Scientist: How does a small binder grip a helical surface where leucines, isoleucines and aromatic rings lie among charged side chains? It has to cover the oily parts without stranding polar groups away from water. The target is a phasin domain-containing protein from Paracoccaceae, and the binder is a two-helix minibinder of 69 residues.

Target: MVKKTETKTGMAGVFAVPDDIGLGMVNKMLRPQMAMAQAIIDQHIETLEFLKTRFERDREMLGVLSQTVDPVQAATLWSEFWQRSASDYAMESAKLSTSLQHVTEQAIKSATEESEAIAQAMTGKS

Starting binder: SEAAERFIDALEREVEEKEEAAREVRRRLRRGGGDDAREAIREAYAREASVITDLARYFADEVSVFSSL

Folding the sequences together gives this model.
Amino acid sequence: MVKKTETKTGMAGVFAVPDDIGLGMVNKMLRPQMAMAQAIIDQHIETLEFLKTRFERDREMLGVLSQTVDPVQAATLWSEFWQRSASDYAMESAKLSTSLQHVTEQAIKSATEESEAIAQAMTGKS
Amino acid sequence: SEAAERFIDALEREVEEKEEAAREVRRRLRRGGGDDAREAIREAYAREASVITDLARYFADEVSVFSSL
């Protein structure tokens, strides 16, 4: 039964492997490393998007303040704005720390699995 | 408003640069094999970990948006 999907030649930038032996070995050795690298960079992009959102909120707040005549209402809006800002940064810091911990755990797991595979190969097992 | 727009534009540009960095990591993995991949991952992790210490700077940048009021 051959439900063998051809290696995507349109994805030559991913792996330029000529046949199944090369593709299988490269995928097995590099896929976890590629996933970790992508996850780390994706987290950085998400953090930059968080910051962009914060500055969008700043622009919004400038507009609100320019249109708010009542000084009590302006003070309330100002206080709530900075309370939200502090909360947002605290939550983002916690999220980033959690994401880095997860990446670290996956890296340790991958290194452990690689060490076991090497040990088996050295003992004459496949 | 102009200050906020400048920061937003700079961050959009930085996102585009990081997306290119992700593509470059993928290219390095294809060219260099496992050792190059480990170094790319190590470098990316170090950069991302430093962002935690940079969040206070970004908060100060937000405060600076309002310094012209």
């Amino acid at each position: 039964m051959v439900k063998k999907t051809e290696t995507k030649t349109g994805m030559a930038g991913v792996f330029a492997v000529p046949d199944d032996i090369g593709l299988g070995m490269v995928n097995k050795m590099l896929r976890p490393q590629m996933a970790m690298a992508q996850a780390i960079i994706d987290q950085h992009i998400e953090t930059l998007e968080f910051l962009k959102t914060r500055f969008e909120r700043d622009r919004e707040m400038l507009g609100v303040l320019s249109q708010t005549v009542d000084p009590v209402q302006a003070a309330t809006l100002w206080s709530e704005f900075w309370q939200r800002s502090a909360s947002d940064y605290a939550m983002e810091s916690a999220k980033l720390s959690t994401s880095l911990q997860h990446v670290t755990e996956q890296a340790i797991k991958s290194a452990t699995e690689e060490s076991e595979a090497i040990a088996q190969a050295m003992t004459g097992k496949s | 408003s102009e200050a906020a727009e400048r920061f937003i534009d700079a961050l959009e540009r930085e996102v585009e640069e990081k997306e290119e960095a992700a593509r470059e990591v993928r290219r390095r993995l294809r060219r260099g094999g496992g050792d190059d991949a480990r170094e790319a991952i190590r470098e990316a992790y170090a950069r991302e970990a430093s962002v935690i210490t940079d969040l206070a700077r970004y908060f100060a940048d937000e405060v600076s948006v309002f310094s012209s009021l």

Colleague: The structures and binding changes here all come from computation, with nothing measured at the bench. Each design is compared with the parent, the best design so far.

Scientist: What does A49→N do in the binder's second helix?

Colleague: Predicted binding is much weaker. A49 only grazes the target's L100, and the asparagine design has no reliable placement on the target. A larger, polar side chain may be unwelcome beside that leucine, or may destabilize the helix.

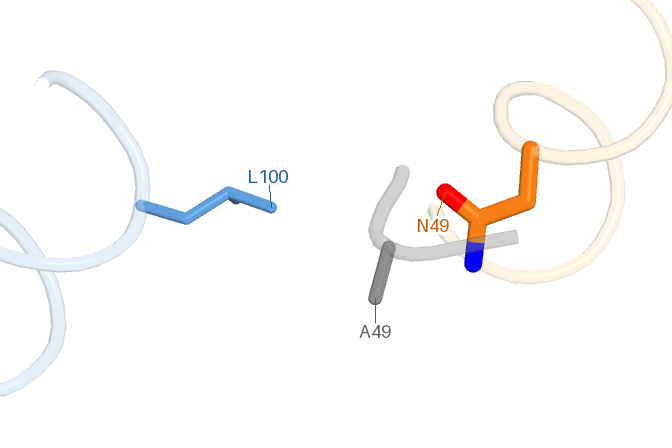
A49→N overlaid on the parent's pose near target L100, with the old side chain gray, the new one orange and target residues blue. In every panel, a dashed line is a polar contact in that particular model; the discussion ignores those that don't recur across predictions.

Scientist: And R26→E, in the first helix?

Colleague: Predicted binding is far weaker here too. R26 makes only glancing contact with the target's Q38, yet reversing its charge leaves the binding arrangement uncertain. So slight a contact doesn't explain the loss.

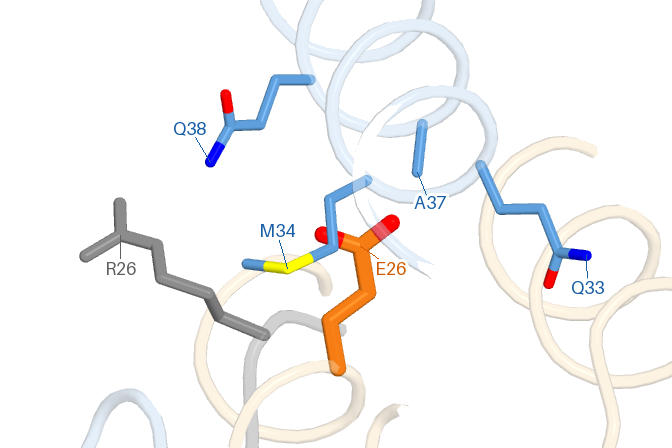
R26→E overlaid on the parent's pose, with target Q33, M34, A37 and Q38.

Scientist: What about V51→Q in the second helix?

Colleague: It gives weaker predicted binding. Valine rests against the target's T47, while the glutamine design has no dependable pose. A longer, polar side chain probably suits this spot less well.

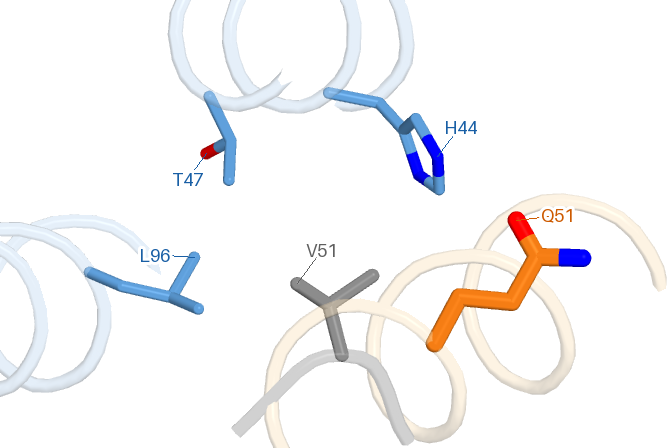
V51→Q overlaid on the parent's pose, with target H44, T47 and L96.

Scientist: How does I8→V fare in the first helix?

Colleague: Predicted binding weakens. Isoleucine reaches the target's K52, F55 and E56, but valine, one carbon smaller, keeps only F55. Elsewhere, binder Y45 loses touch with target V103. The extra reach seems useful, since even charged residues offer carbon stems to pack against.

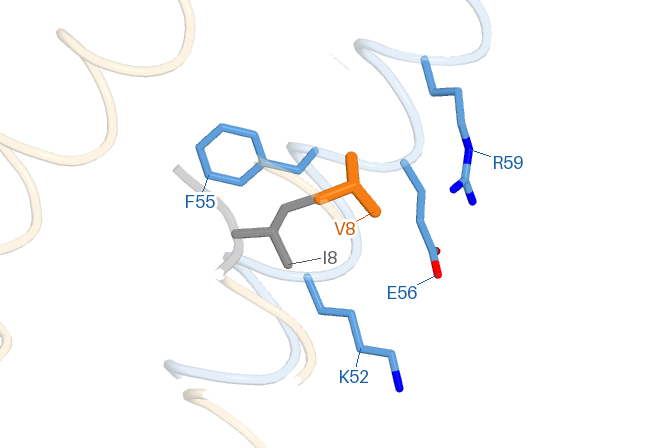
I8→V with target K52, F55, E56 and R59.

Scientist: Back at position 51, what does V51→W do?

Colleague: The result is weaker predicted binding. Tryptophan touches the target's H44 and L48 as well as T47, but the binder shifts. Its V25 leaves target I41, and its A44 leaves target I40. The bulky ring apparently gains local contact at the expense of the wider fit.

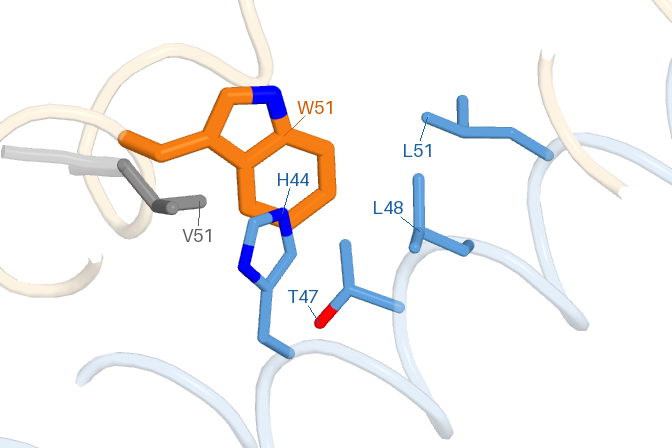
V51→W with the parent overlaid on the new pose, beside target H44, T47, L48 and L51.

Scientist: What happens with Y45→F in the second helix?

Colleague: Binding is predicted to be weaker. Tyrosine lies against the target's I40, L100 and V103 and hydrogen-bonds to T104. Phenylalanine lacks the hydroxyl, and its design cannot be placed with confidence, which suggests that the hydrogen bond helps locate the ring.

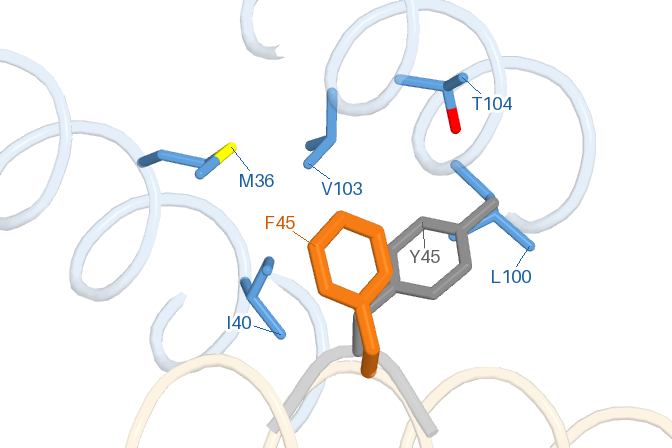
Y45→F with target M36, I40, L100, V103 and T104.

Scientist: And E62→I, farther along that helix?

Colleague: Predicted binding becomes much weaker. Glutamate nestles among the target's R54, F55, D58, W82 and Y89, forming a salt bridge with R54 and a hydrogen bond with Y89. Isoleucine can make neither, and no trustworthy pose emerges. Those bonds likely outweigh the repulsion from D58.

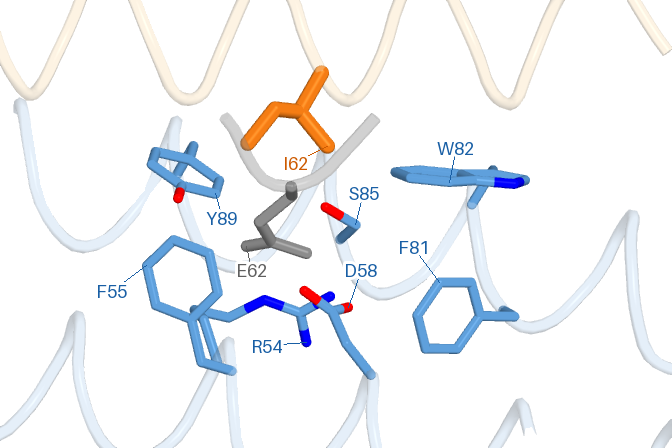
E62→I overlaid on the parent's pose, with target R54, F55, D58, W82 and Y89.

Scientist: What does F66→G do, near the binder's C-terminus?

Colleague: It makes predicted binding far weaker. The ring sits among the target's D58, M61, L62, W78, F81 and W82, a largely hydrophobic cluster. With glycine, the complex is no longer well defined. Removing the ring presumably empties an anchoring site, and glycine may also loosen the helix.

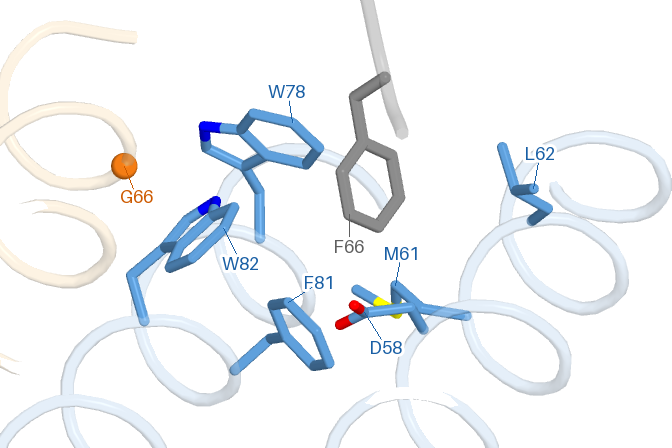
F66→G overlaid on the parent's pose, with target D58, M61, L62, W78, F81 and W82.

Scientist: How about A22→R in the first helix?

Colleague: Predicted binding is stronger, and this design becomes the parent. Alanine touches only the target's I41. Arginine keeps that contact and extends to D42, forming a salt bridge. It seems to suit both neighbors, with a carbon stem for the isoleucine and a positive tip for the aspartate.

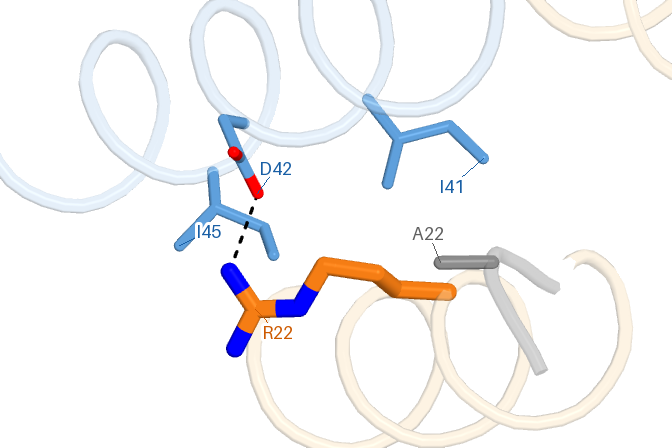
A22→R with target I41, D42 and I45.

Scientist: With R22 in place, what does I41→F do in the binder's second helix?

Colleague: Much weaker binding is predicted. Isoleucine lies against the target's Q33 and A37. Phenylalanine keeps A37, loses Q33 and meets the target's M11, F15, M36 and V103. The binder's first helix gains contacts too, though its I8 loses target K52. The ring may force a less favorable arrangement, but the contacts alone don't account for so large a drop.

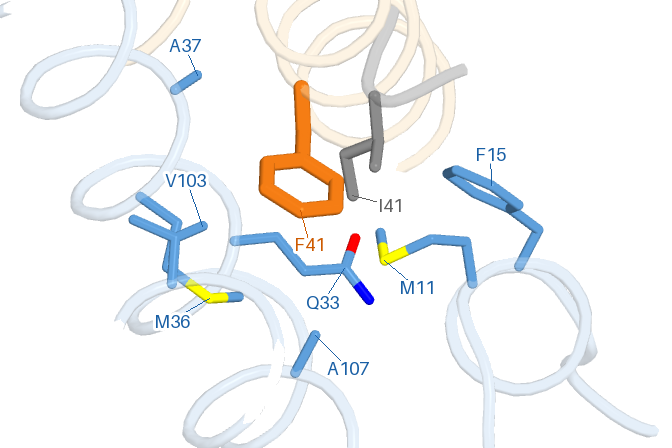
I41→F with target M11, F15, Q33, M36, A37 and V103.

Scientist: And F59→Y, on the same helix?

Colleague: Predicted binding turns far weaker. Phenylalanine contacts the target's W82, S85 and Y89, whereas tyrosine retains only Y89. The added hydroxyl probably fits poorly and displaces the ring. Binder positions 45 and 59 thus have opposite preferences between these nearly identical residues.

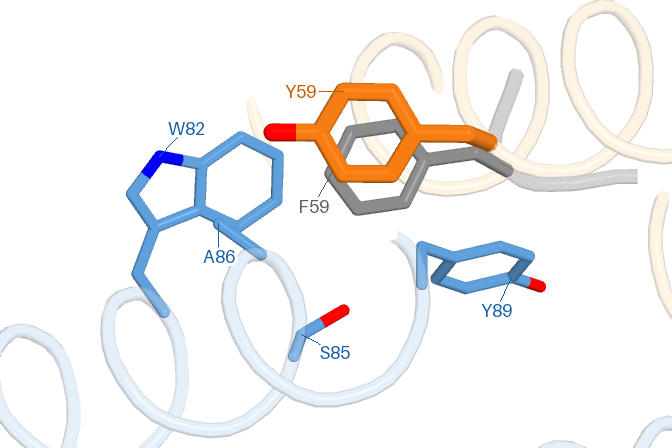
F59→Y with target W82, S85, A86 and Y89.

Scientist: Returning to position 22, what about R22→Q?

Colleague: Predicted binding is weaker than the parent's, so arginine stays. Glutamine still touches the target's I41, but a neutral hydrogen bond to D42 replaces the salt bridge. That points to the charge as part of arginine's advantage.

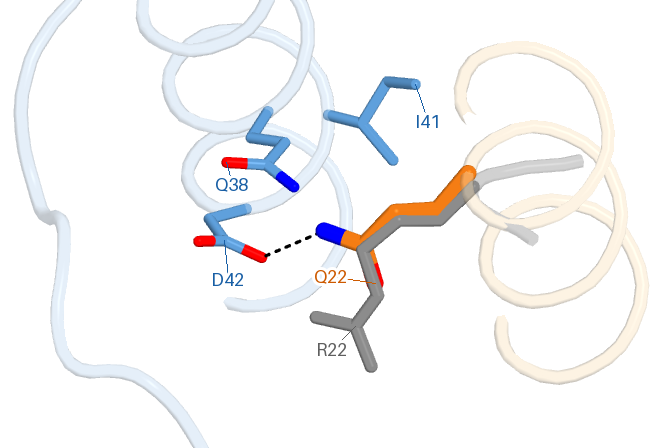
R22→Q with the parent overlaid on the new pose, beside target Q38, I41 and D42.

Scientist: What does V51→T do?

Colleague: It leaves predicted binding much weaker. In this parent, valine contacts the target's H44 and T47. Threonine has nearly the same shape, with a hydroxyl in place of a methyl, yet yields no convincing pose. Together with glutamine and tryptophan, it suggests that this position needs something both compact and nonpolar.

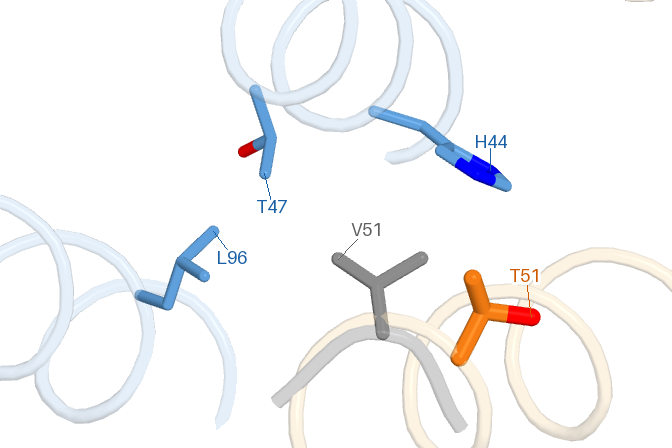
V51→T overlaid on the parent's pose, with target H44, T47 and L96.

Scientist: How does R47→A fare in the second helix?

Colleague: Predicted binding strengthens, and the replacement is carried forward alongside R22. Arginine and alanine both merely brush the target's H44, so the contacts offer no explanation. Alanine's tendency to form helices might contribute.

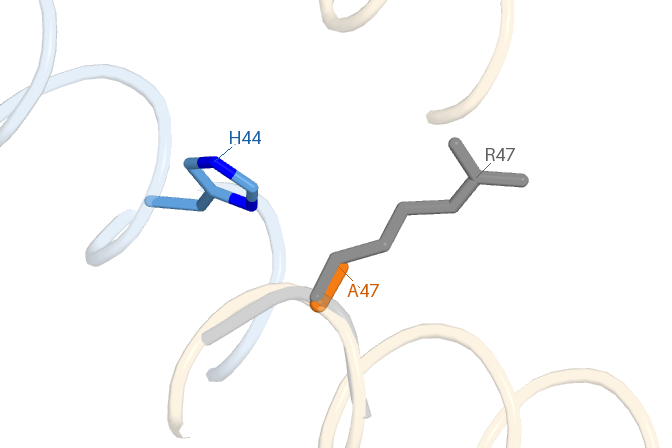
R47→A with the parent overlaid on the new pose, beside target H44.

Scientist: And its neighbor, E48→L?

Colleague: This gives stronger predicted binding and becomes the new parent. Glutamate lies against the target's I40, Q43, H44 and L100. Leucine keeps them all and adds L96, while binder V25 gains contact with target A37. Unlike binder E62, this glutamate has no salt bridge, so swapping it likely spares the cost of holding a charge against oily side chains.

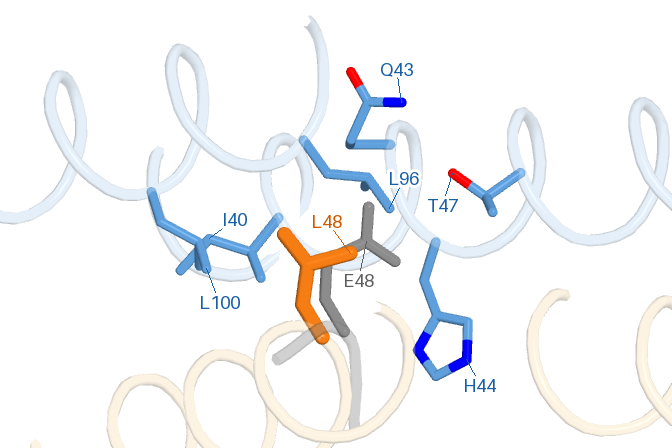
E48→L with target I40, Q43, H44, T47, L96 and L100.

Scientist: What about E5→D, near the binder's N-terminus?

Colleague: Predicted binding is essentially unchanged, and the parent keeps E5. Both acids form a salt bridge with the target's R59, so the difference in length appears to matter little.

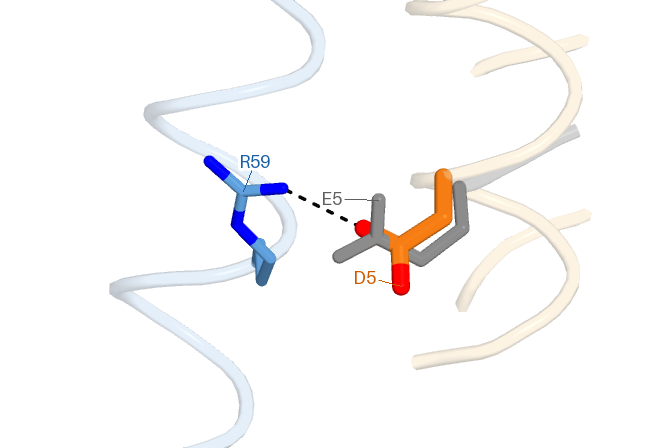
E5→D with target R59.

Scientist: Which design comes out best overall?

Colleague: The one combining A22→R, R47→A and E48→L. Its modelled interface is confident, and its predicted binding is far stronger than the starting binder's.

Final binder: SEAAERFIDALEREVEEKEEARREVRRRLRRGGGDDAREAIREAYAALASVITDLARYFADEVSVFSSL

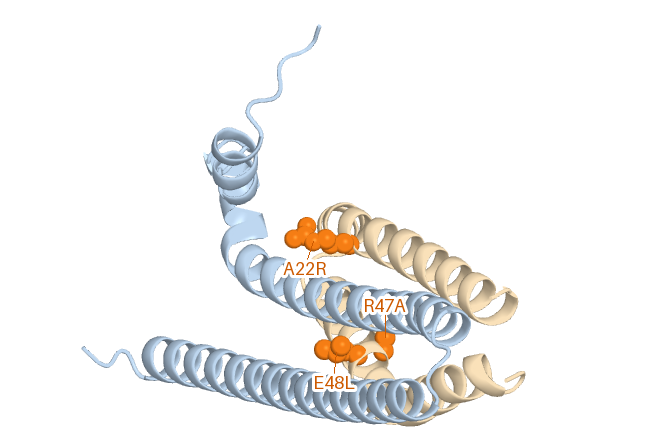
The final complex, with the target pale blue, the binder pale orange and the side chains that differ from the start as orange spheres.

Scientist: So what does this target want from a binder?

Colleague: The predictions favor closely fitted hydrophobic side chains along both binder helices. F59 and F66 cover the aromatic region around target W82, L48 meets target I40, L96 and L100, and I8 reaches across target F55 and its neighbors. Binder positions 41 and 51 do best with isoleucine and valine, and the small alanine is preferred at 47 and 49.

Polar groups are favored where they have partners: binder R22 with target D42, binder E62 with target R54 and Y89, and binder Y45 with target T104. At binder position 5, either acid pairs with target R59.

On the binder, the predictions argue against large rings at 41 and 51, added polar groups at 49, 51 and 59, an acid at 26, and trimming the side chains at 8 and 66. A new contact seems most useful when it preserves the fit of the rest of the interface.